Substitutions in a minibinder against a Yersinia pestis cytochrome

The target is probable soluble cytochrome b562 1 from Yersinia pestis.

Target sequence: ASLQDDMNILIANLGIVSSSTDTKVITSSLEKMRNAALDAQKAIPPKLEGKAEDSPEIKDYRHGFDLLIEQIDKTKQWAEEGNIQEVKKSVGEVINIRNTYHSRYR

Starting binder sequence: PSIEEIISSAFRKAEEAAAASEGSADDKFQTLANTFIVHAFLNIAPNEENIDEDYAEELERVSRSIIEERIEDPKHREELLDMADDEVEQLR

In silico complex, binder last:
């Protein structure tokens, strides 16, 4: 899928996580977010076309997705434990990570 | 949909999410705020280009208006206004 498609999937499912209280729905959406983040991490954003694979910019781009995936995994664990309050707090952290890296590589 | 429809729909979803959540008034506000931000601003995802200035100004005006109308607690209202302003700047 394109980078834009992956980001649209991520945001649509973040919307579901933000508003749902059903842990199965939340967990399913977090898995879709995780898969989209992994796919997006492999992509080369337009601003970084031509950069070497080991360049600082590519490393930073991929690190942003590492942080995002880590947060998604924490959120899945909280959902599995029934800790909906931490799931809801985690939506804010996902927004922060997304906004930091979206502004850099948009 | 119009900006008014987008913002109104997002706020309604945020109010529903907060009402369905458990916790303190601050916890419910956090749920409201995050849900509003996702549905109102993050779903505006233009291809590599920022929104134009007229759209941004209207988005800012409409979002500020509903927040000022619906959020009664002054600290929560100020916090959400700041969050929304930040999101409009991300889109510019």
């Amino acid at each position: 899928a394109s980078l834009q498609d992956d980001m649209n999937i991520l945001i649509a499912n973040l919307g579901i996580v933000s508003s749902s209280t059903d842990t199965k729905v939340i967990t399913s959406s977090l898995e879709k977010m995780r898969n989209a983040a992994l796919d997006a991490q492999k992509a080369i954003p337009p601003k970084l076309e031509g950069k070497a694979e080991d360049s600082p910019e590519i490393k930073d781009y991929r690190h942003g997705f590492d942080l995002l995936i880590e947060q998604i995994d924490k959120t899945k664990q909280w959902a599995e434990e029934g800790n909906i309050q931490e799931v809801k707090k985690s939506v804010g952290e996902v927004i922060n990570i997304r906004n930091t890296y979206h502004s850099r590589y948009r | 949909p119009s900006i008014e429809e987008i913002i109104s729909s997002a706020f309604r979803k945020a109010e529903e999410a907060a009402a369905a959540s458990e916790g303190s008034a601050d916890d419910k506000f956090q749920t409201l705020a995050n849900t509003f931000i996702v549905h109102a601003f993050l779903n505006i995802a233009p291809n590599e280009e920022n929104i134009d200035e007229d759209y941004a100004e209207e988005l800012e005006r409409v979002s500020r208006s509903i927040i000022e109308e619906r959020i009664e607690d002054p600290k929560h209202r100020e916090e959400l206004l700041d969050m929304a302003d930040d999101e409009v700047e991300q889109l510019r």

The structures and binding effects described here, however plausible, are computed rather than measured.

The first variant carries H39N in binder helix 2, where His39 lies against target Gly15 and hydrogen-bonds to its backbone. The substitution is predicted to weaken binding. Asn39 bonds to target Ser18 instead and leaves Gly15 uncovered. Glycine exposes a flat patch of helix, which a ring probably covers better than a short amide. The starting design remains the incumbent, the best design so far and the basis of the next variant.

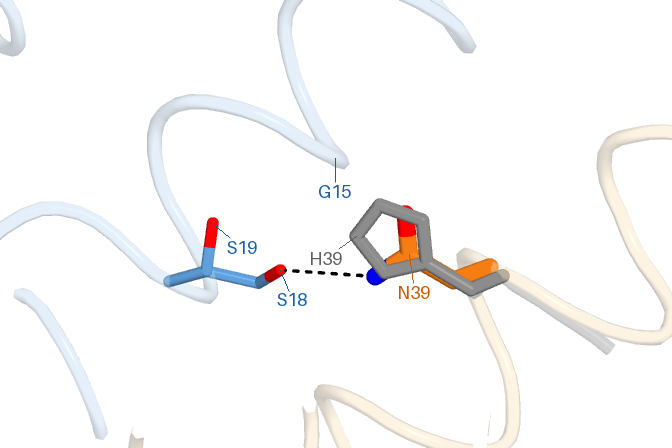
H39N near target Gly15, Ser18 and Ser19, with the old side chain gray, the new one orange and target residues blue. Dashes in these pictures mark polar contacts in a single prediction; the description keeps to bonds found in a majority of the models.

Next, N43E and N50D alter Asn43 in helix 2, which grazes target Ile11 and Ala12, and loop residue Asn50, which grazes target Arg106. Predicted affinity is essentially unchanged, and neither is kept. Glu43 rests on Ile11 and Asp50 forms a salt bridge with Arg106, while binder His39 loses its hydrogen bond. The new charge pair may barely repay the cost of shedding water.

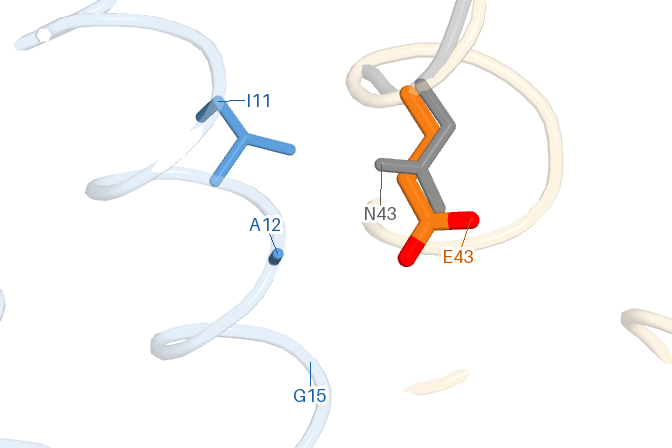
N43E beside target Ile11, Ala12 and Gly15.

T35N and E87F replace two hydrogen-bonding residues: Thr35 in helix 2 bonds to the backbone of target Ser18, and Glu87 in helix 4 to target Asn99. The pair is computed to be strongly unfavorable. Asn35 adds a bond to Ser18, but Phe87 can only lean on Asn99, and binder Ile37 and Leu42 lose contact with target Ile95 and Arg98, respectively. Disturbed packing may be responsible, although neither substitution can be blamed alone.

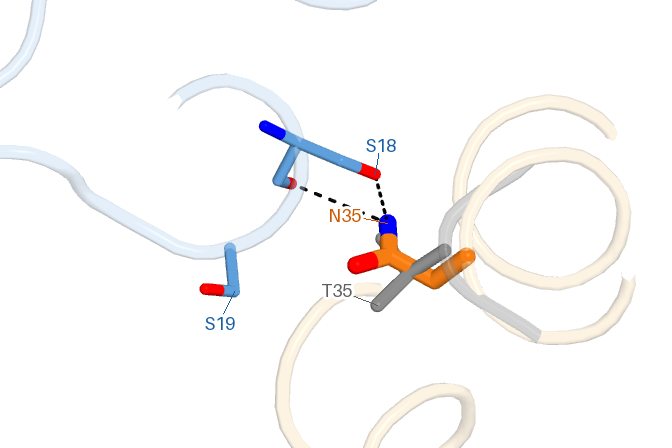
T35N beside target Ser18 and Ser19.

L42F enlarges a helix 2 residue that sits against target Ile11 and Arg98. The change is computed to be neutral, so leucine stays. Phe42 keeps both contacts and also reaches target Leu14 and Ile95. The site apparently has room for a ring, but leucine may already supply most of the hydrophobic benefit.

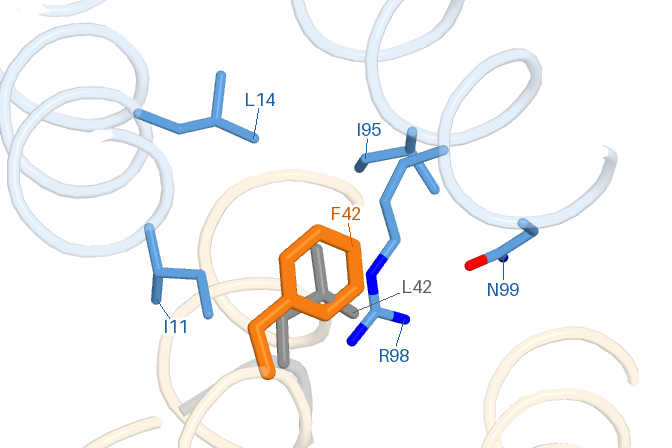
L42F among target Ile11, Leu14, Ile95 and Arg98.

Q30S shortens a helix 2 side chain that lies along target Lys89. Predicted affinity holds steady, and the incumbent is retained. Ser30 makes no lasting contact with the target, which suggests that touching the flexible lysine contributes little.

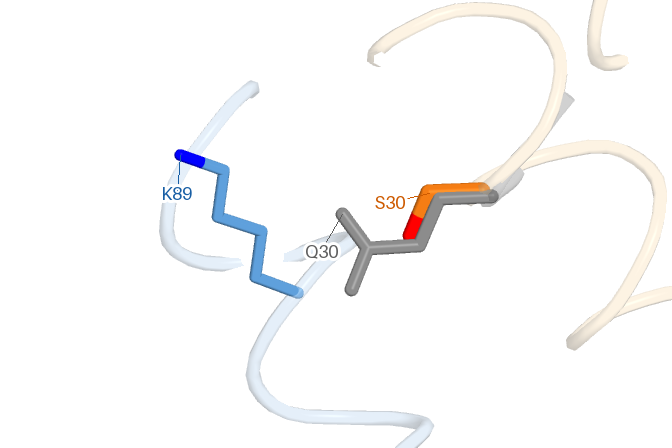
Q30S near target Lys89.

N43Y and E87Y put tyrosines in place of Asn43, at the edge of target Ile11 and Ala12, and Glu87, the partner of target Asn99. Predicted affinity decreases. Tyr43 settles on Ile11 and Ala12, and Tyr87 preserves the hydrogen bond, yet binder Asn34 and Ile37 lose their packing against target Val91 and Ile95, respectively. Accommodating one or both rings may unseat other parts of the interface.

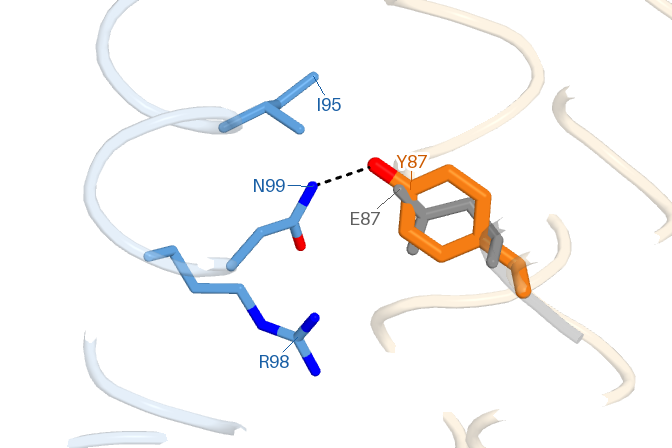
E87Y near target Ile95, Arg98 and Asn99.

Another variant combines E22L, in a loop whose backbone bonds to target Gln85, with N43W, at the asparagine that skims target Ile11 and Ala12. It is predicted to weaken binding. Leu22 has no stable target contact. Trp43 covers Ile11 and Ala12, but binder Thr35 and His39 each give up an interaction. Either the lost loop bond or the bulk at position 43 could account for the result.

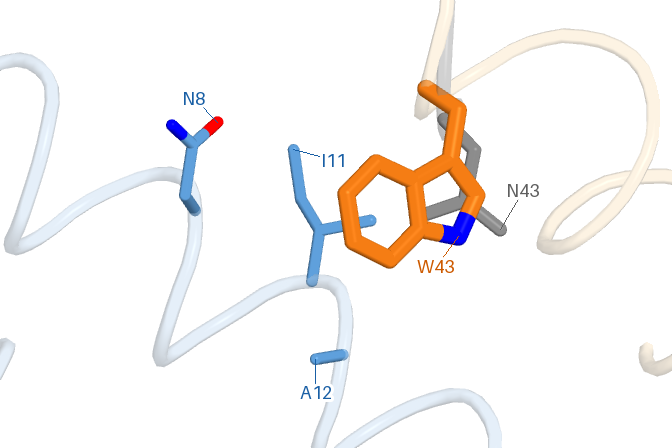
N43W beside target Asn8, Ile11 and Ala12.

H39S removes the ring over target Gly15, while Q90S shortens a helix 4 residue that touches target Asn99 and bonds through its backbone to target Arg106. Together they are computed to be unfavorable. Ser39 no longer engages the target, and Ser90 keeps only the backbone bond. Given the result for H39N, uncovering Gly15 is a likely contributor.

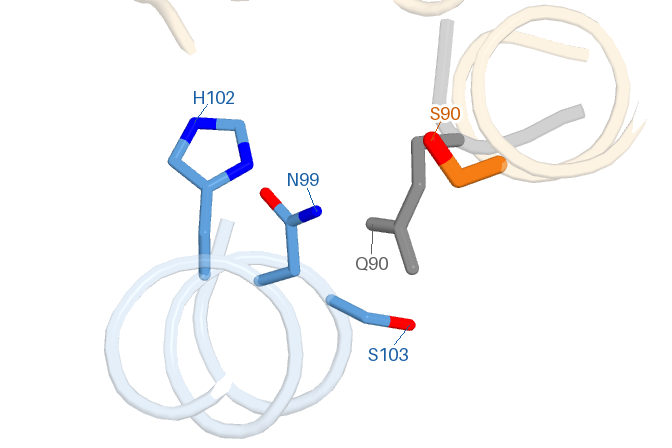
Q90S near target Asn99, His102 and Ser103.

H39Y, again made on the starting design, exchanges the histidine that covers and hydrogen-bonds to target Gly15 for tyrosine. Predicted affinity increases, and this variant becomes the incumbent. Tyr39 makes the same kinds of contact, so these alone do not explain the gain. A broader ring may fit the flat glycine surface better, consistent with the losses in the asparagine and serine variants.

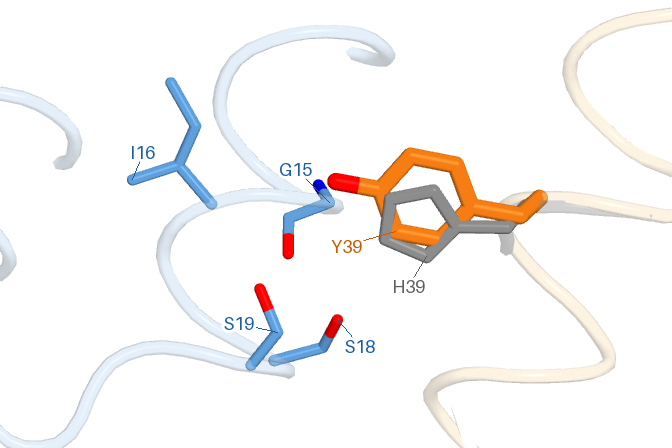
H39Y beside target Gly15, Ile16, Ser18 and Ser19.

V38I extends a helix 2 residue lodged against target Leu14, Gly15 and Ile95, and the accompanying A56L alters a helix 3 residue with no persistent target contact. The pair is predicted to strengthen binding, and both join Tyr39 in the incumbent. Ile38 touches the same residues as valine, and Leu56 stays off the target. Isoleucine may fill the hydrophobic patch more snugly, or leucine may steady the binder's fold; their effects cannot be separated here.

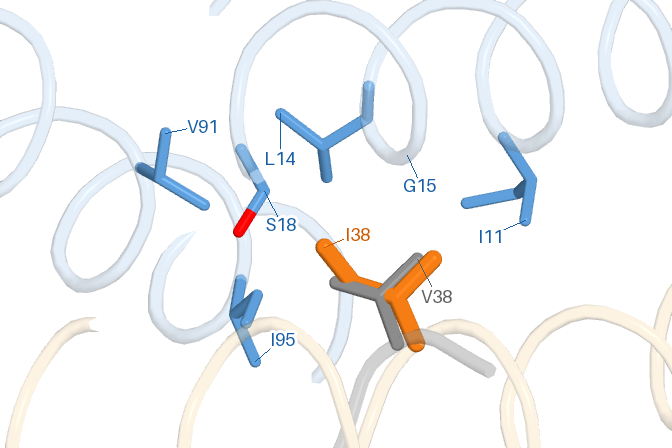
V38I among target Leu14, Gly15, Val91 and Ile95.

S21L changes a loop serine that has no regular target partner, and L42F changes the leucine now resting on target Ile11 and Ile95. Predicted affinity is about the same, and neither is adopted. Leu21 reaches target Lys88 and Phe42 adds target Leu14 and Arg98, but binder Ile38 loses target Gly15. The gains and losses may cancel.

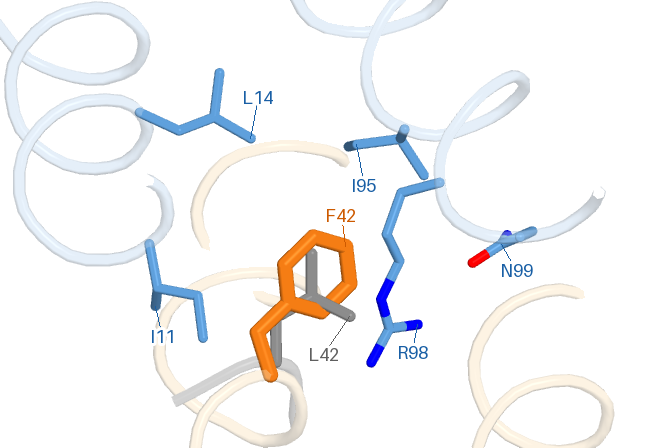
L42F with target Ile11, Leu14, Ile95, Arg98 and Asn99.

Q90D and L91Q alter neighbors in helix 4. Both original residues bond through their backbones to target Arg106, and Gln90 also touches and hydrogen-bonds to target Asn99. The variant is computed to be neutral and is set aside. Asp90 retains only the Arg106 bond, and Gln91 merely brushes that arginine. The lost contacts therefore seem to matter little.

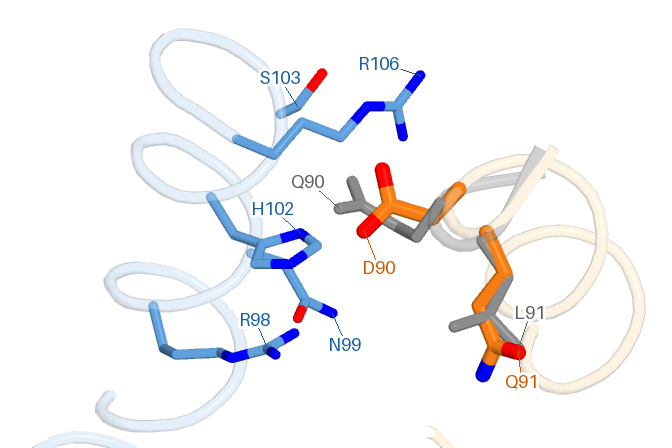
Q90D and L91Q near target Asn99, His102 and Arg106.

L42F, at the leucine against target Ile11 and Ile95, is now paired with A45G, at a helix 2 alanine without a steady target partner. Predicted binding shows no clear change, and the incumbent stands. Gly45 remains out of contact. Phe42 again adds target Leu14 and Arg98 while binder Ile38 loses target Gly15, suggesting that the ring redistributes packing without improving it.

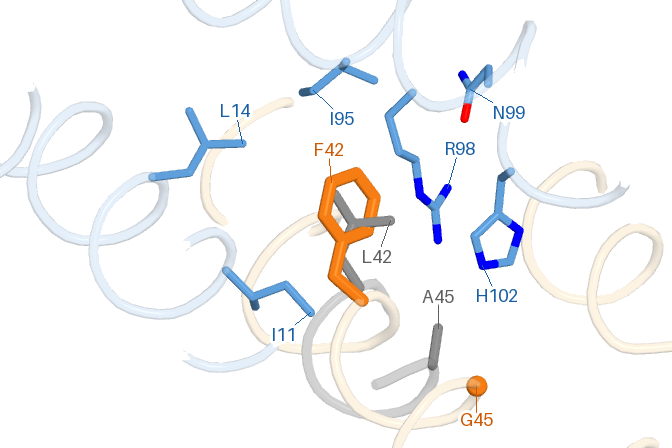
L42F and A45G near target Ile11, Leu14, Ile95 and Arg98.

N43G and P46E both lie in helix 2, where Asn43 lightly touches target Ile11 and Ala12, and Pro46 contacts target Asn8 and bonds through its backbone to target Gln4. The combination is computed to be favorable, and both substitutions enter the incumbent. Glu46 forms a salt bridge with target Arg98 and a hydrogen bond with target His102, while Gly43 only grazes Ile11. The carboxylate's new partners are a plausible source of the gain, though removing the side chain at 43 may also help.

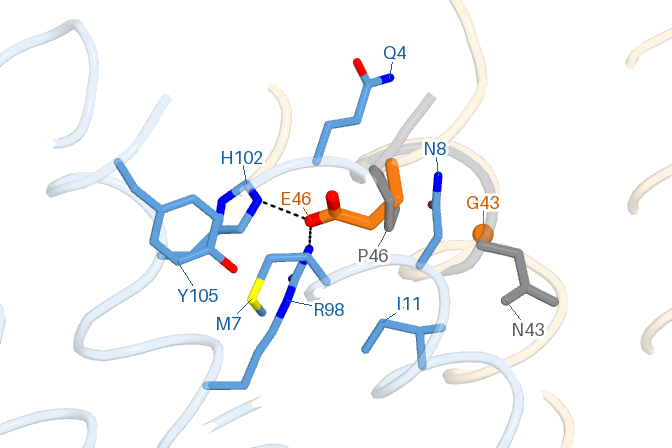
P46E and N43G near target Gln4, Asn8, Ile11, Arg98 and His102.

A20E changes a helix 1 alanine on the fringe of target Thr21, and E46N replaces the glutamate paired with target Arg98 and His102. Predicted affinity decreases, so neither is kept. Glu20 still scarcely reaches Thr21. Asn46 turns to hydrogen-bond with target Gln4 and Asn8 and rests on target Ile11. These neutral contacts probably fail to replace the salt bridge, although a cost from Glu20 cannot be excluded.

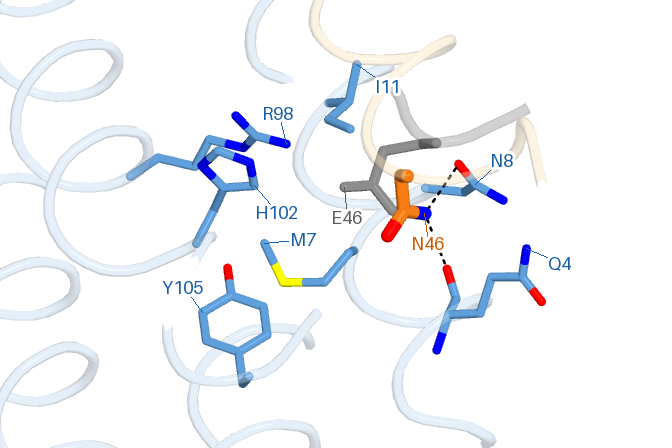
E46N among target Gln4, Asn8, Ile11, Arg98 and His102.

The best design overall carries V38I, H39Y, N43G, P46E and A56L. It is predicted to bind far more strongly than the starting design, and its interface is modelled with confidence.

Final binder sequence: PSIEEIISSAFRKAEEAAAASEGSADDKFQTLANTFIIYAFLGIAENEENIDEDYLEELERVSRSIIEERIEDPKHREELLDMADDEVEQLR

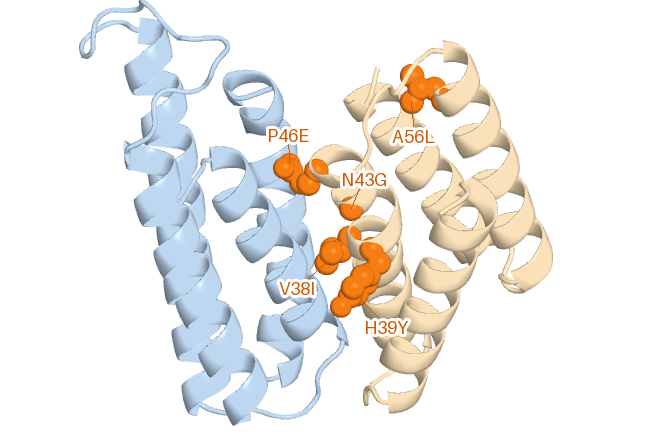
The final complex, with the target pale blue, the binder pale orange and side chains that differ from the start as orange spheres.

Against this target, the predictions favor an interface carried mainly by binder helix 2. The clearest preference is for an aromatic ring at position 39 over target Gly15, with tyrosine the best of those tried. Its hydrogen bond is absent from the final model, which points to packing as its main role. Aliphatic side chains at 37, 38 and 42 cover target Ile11, Leu14 and Ile95, and phenylalanine at 42 offers no predicted advantage. Isoleucine at 38 is favored together with Leu56, and glutamate at 46, facing target Arg98 and His102, together with Gly43. Binder Thr35 and Glu87 supply polar partners for target Ser18 and Asn99, whereas positions 30, 90 and 91 appear tolerant.

The predictions disfavor small polar residues at 39. On the less certain evidence of paired substitutions, they also argue against large aromatic residues at 43 or 87, asparagine at 35, and giving up the negative charge at 46. Added contacts alone are a poor guide to predicted affinity, especially when they come at the expense of existing packing along helix 2.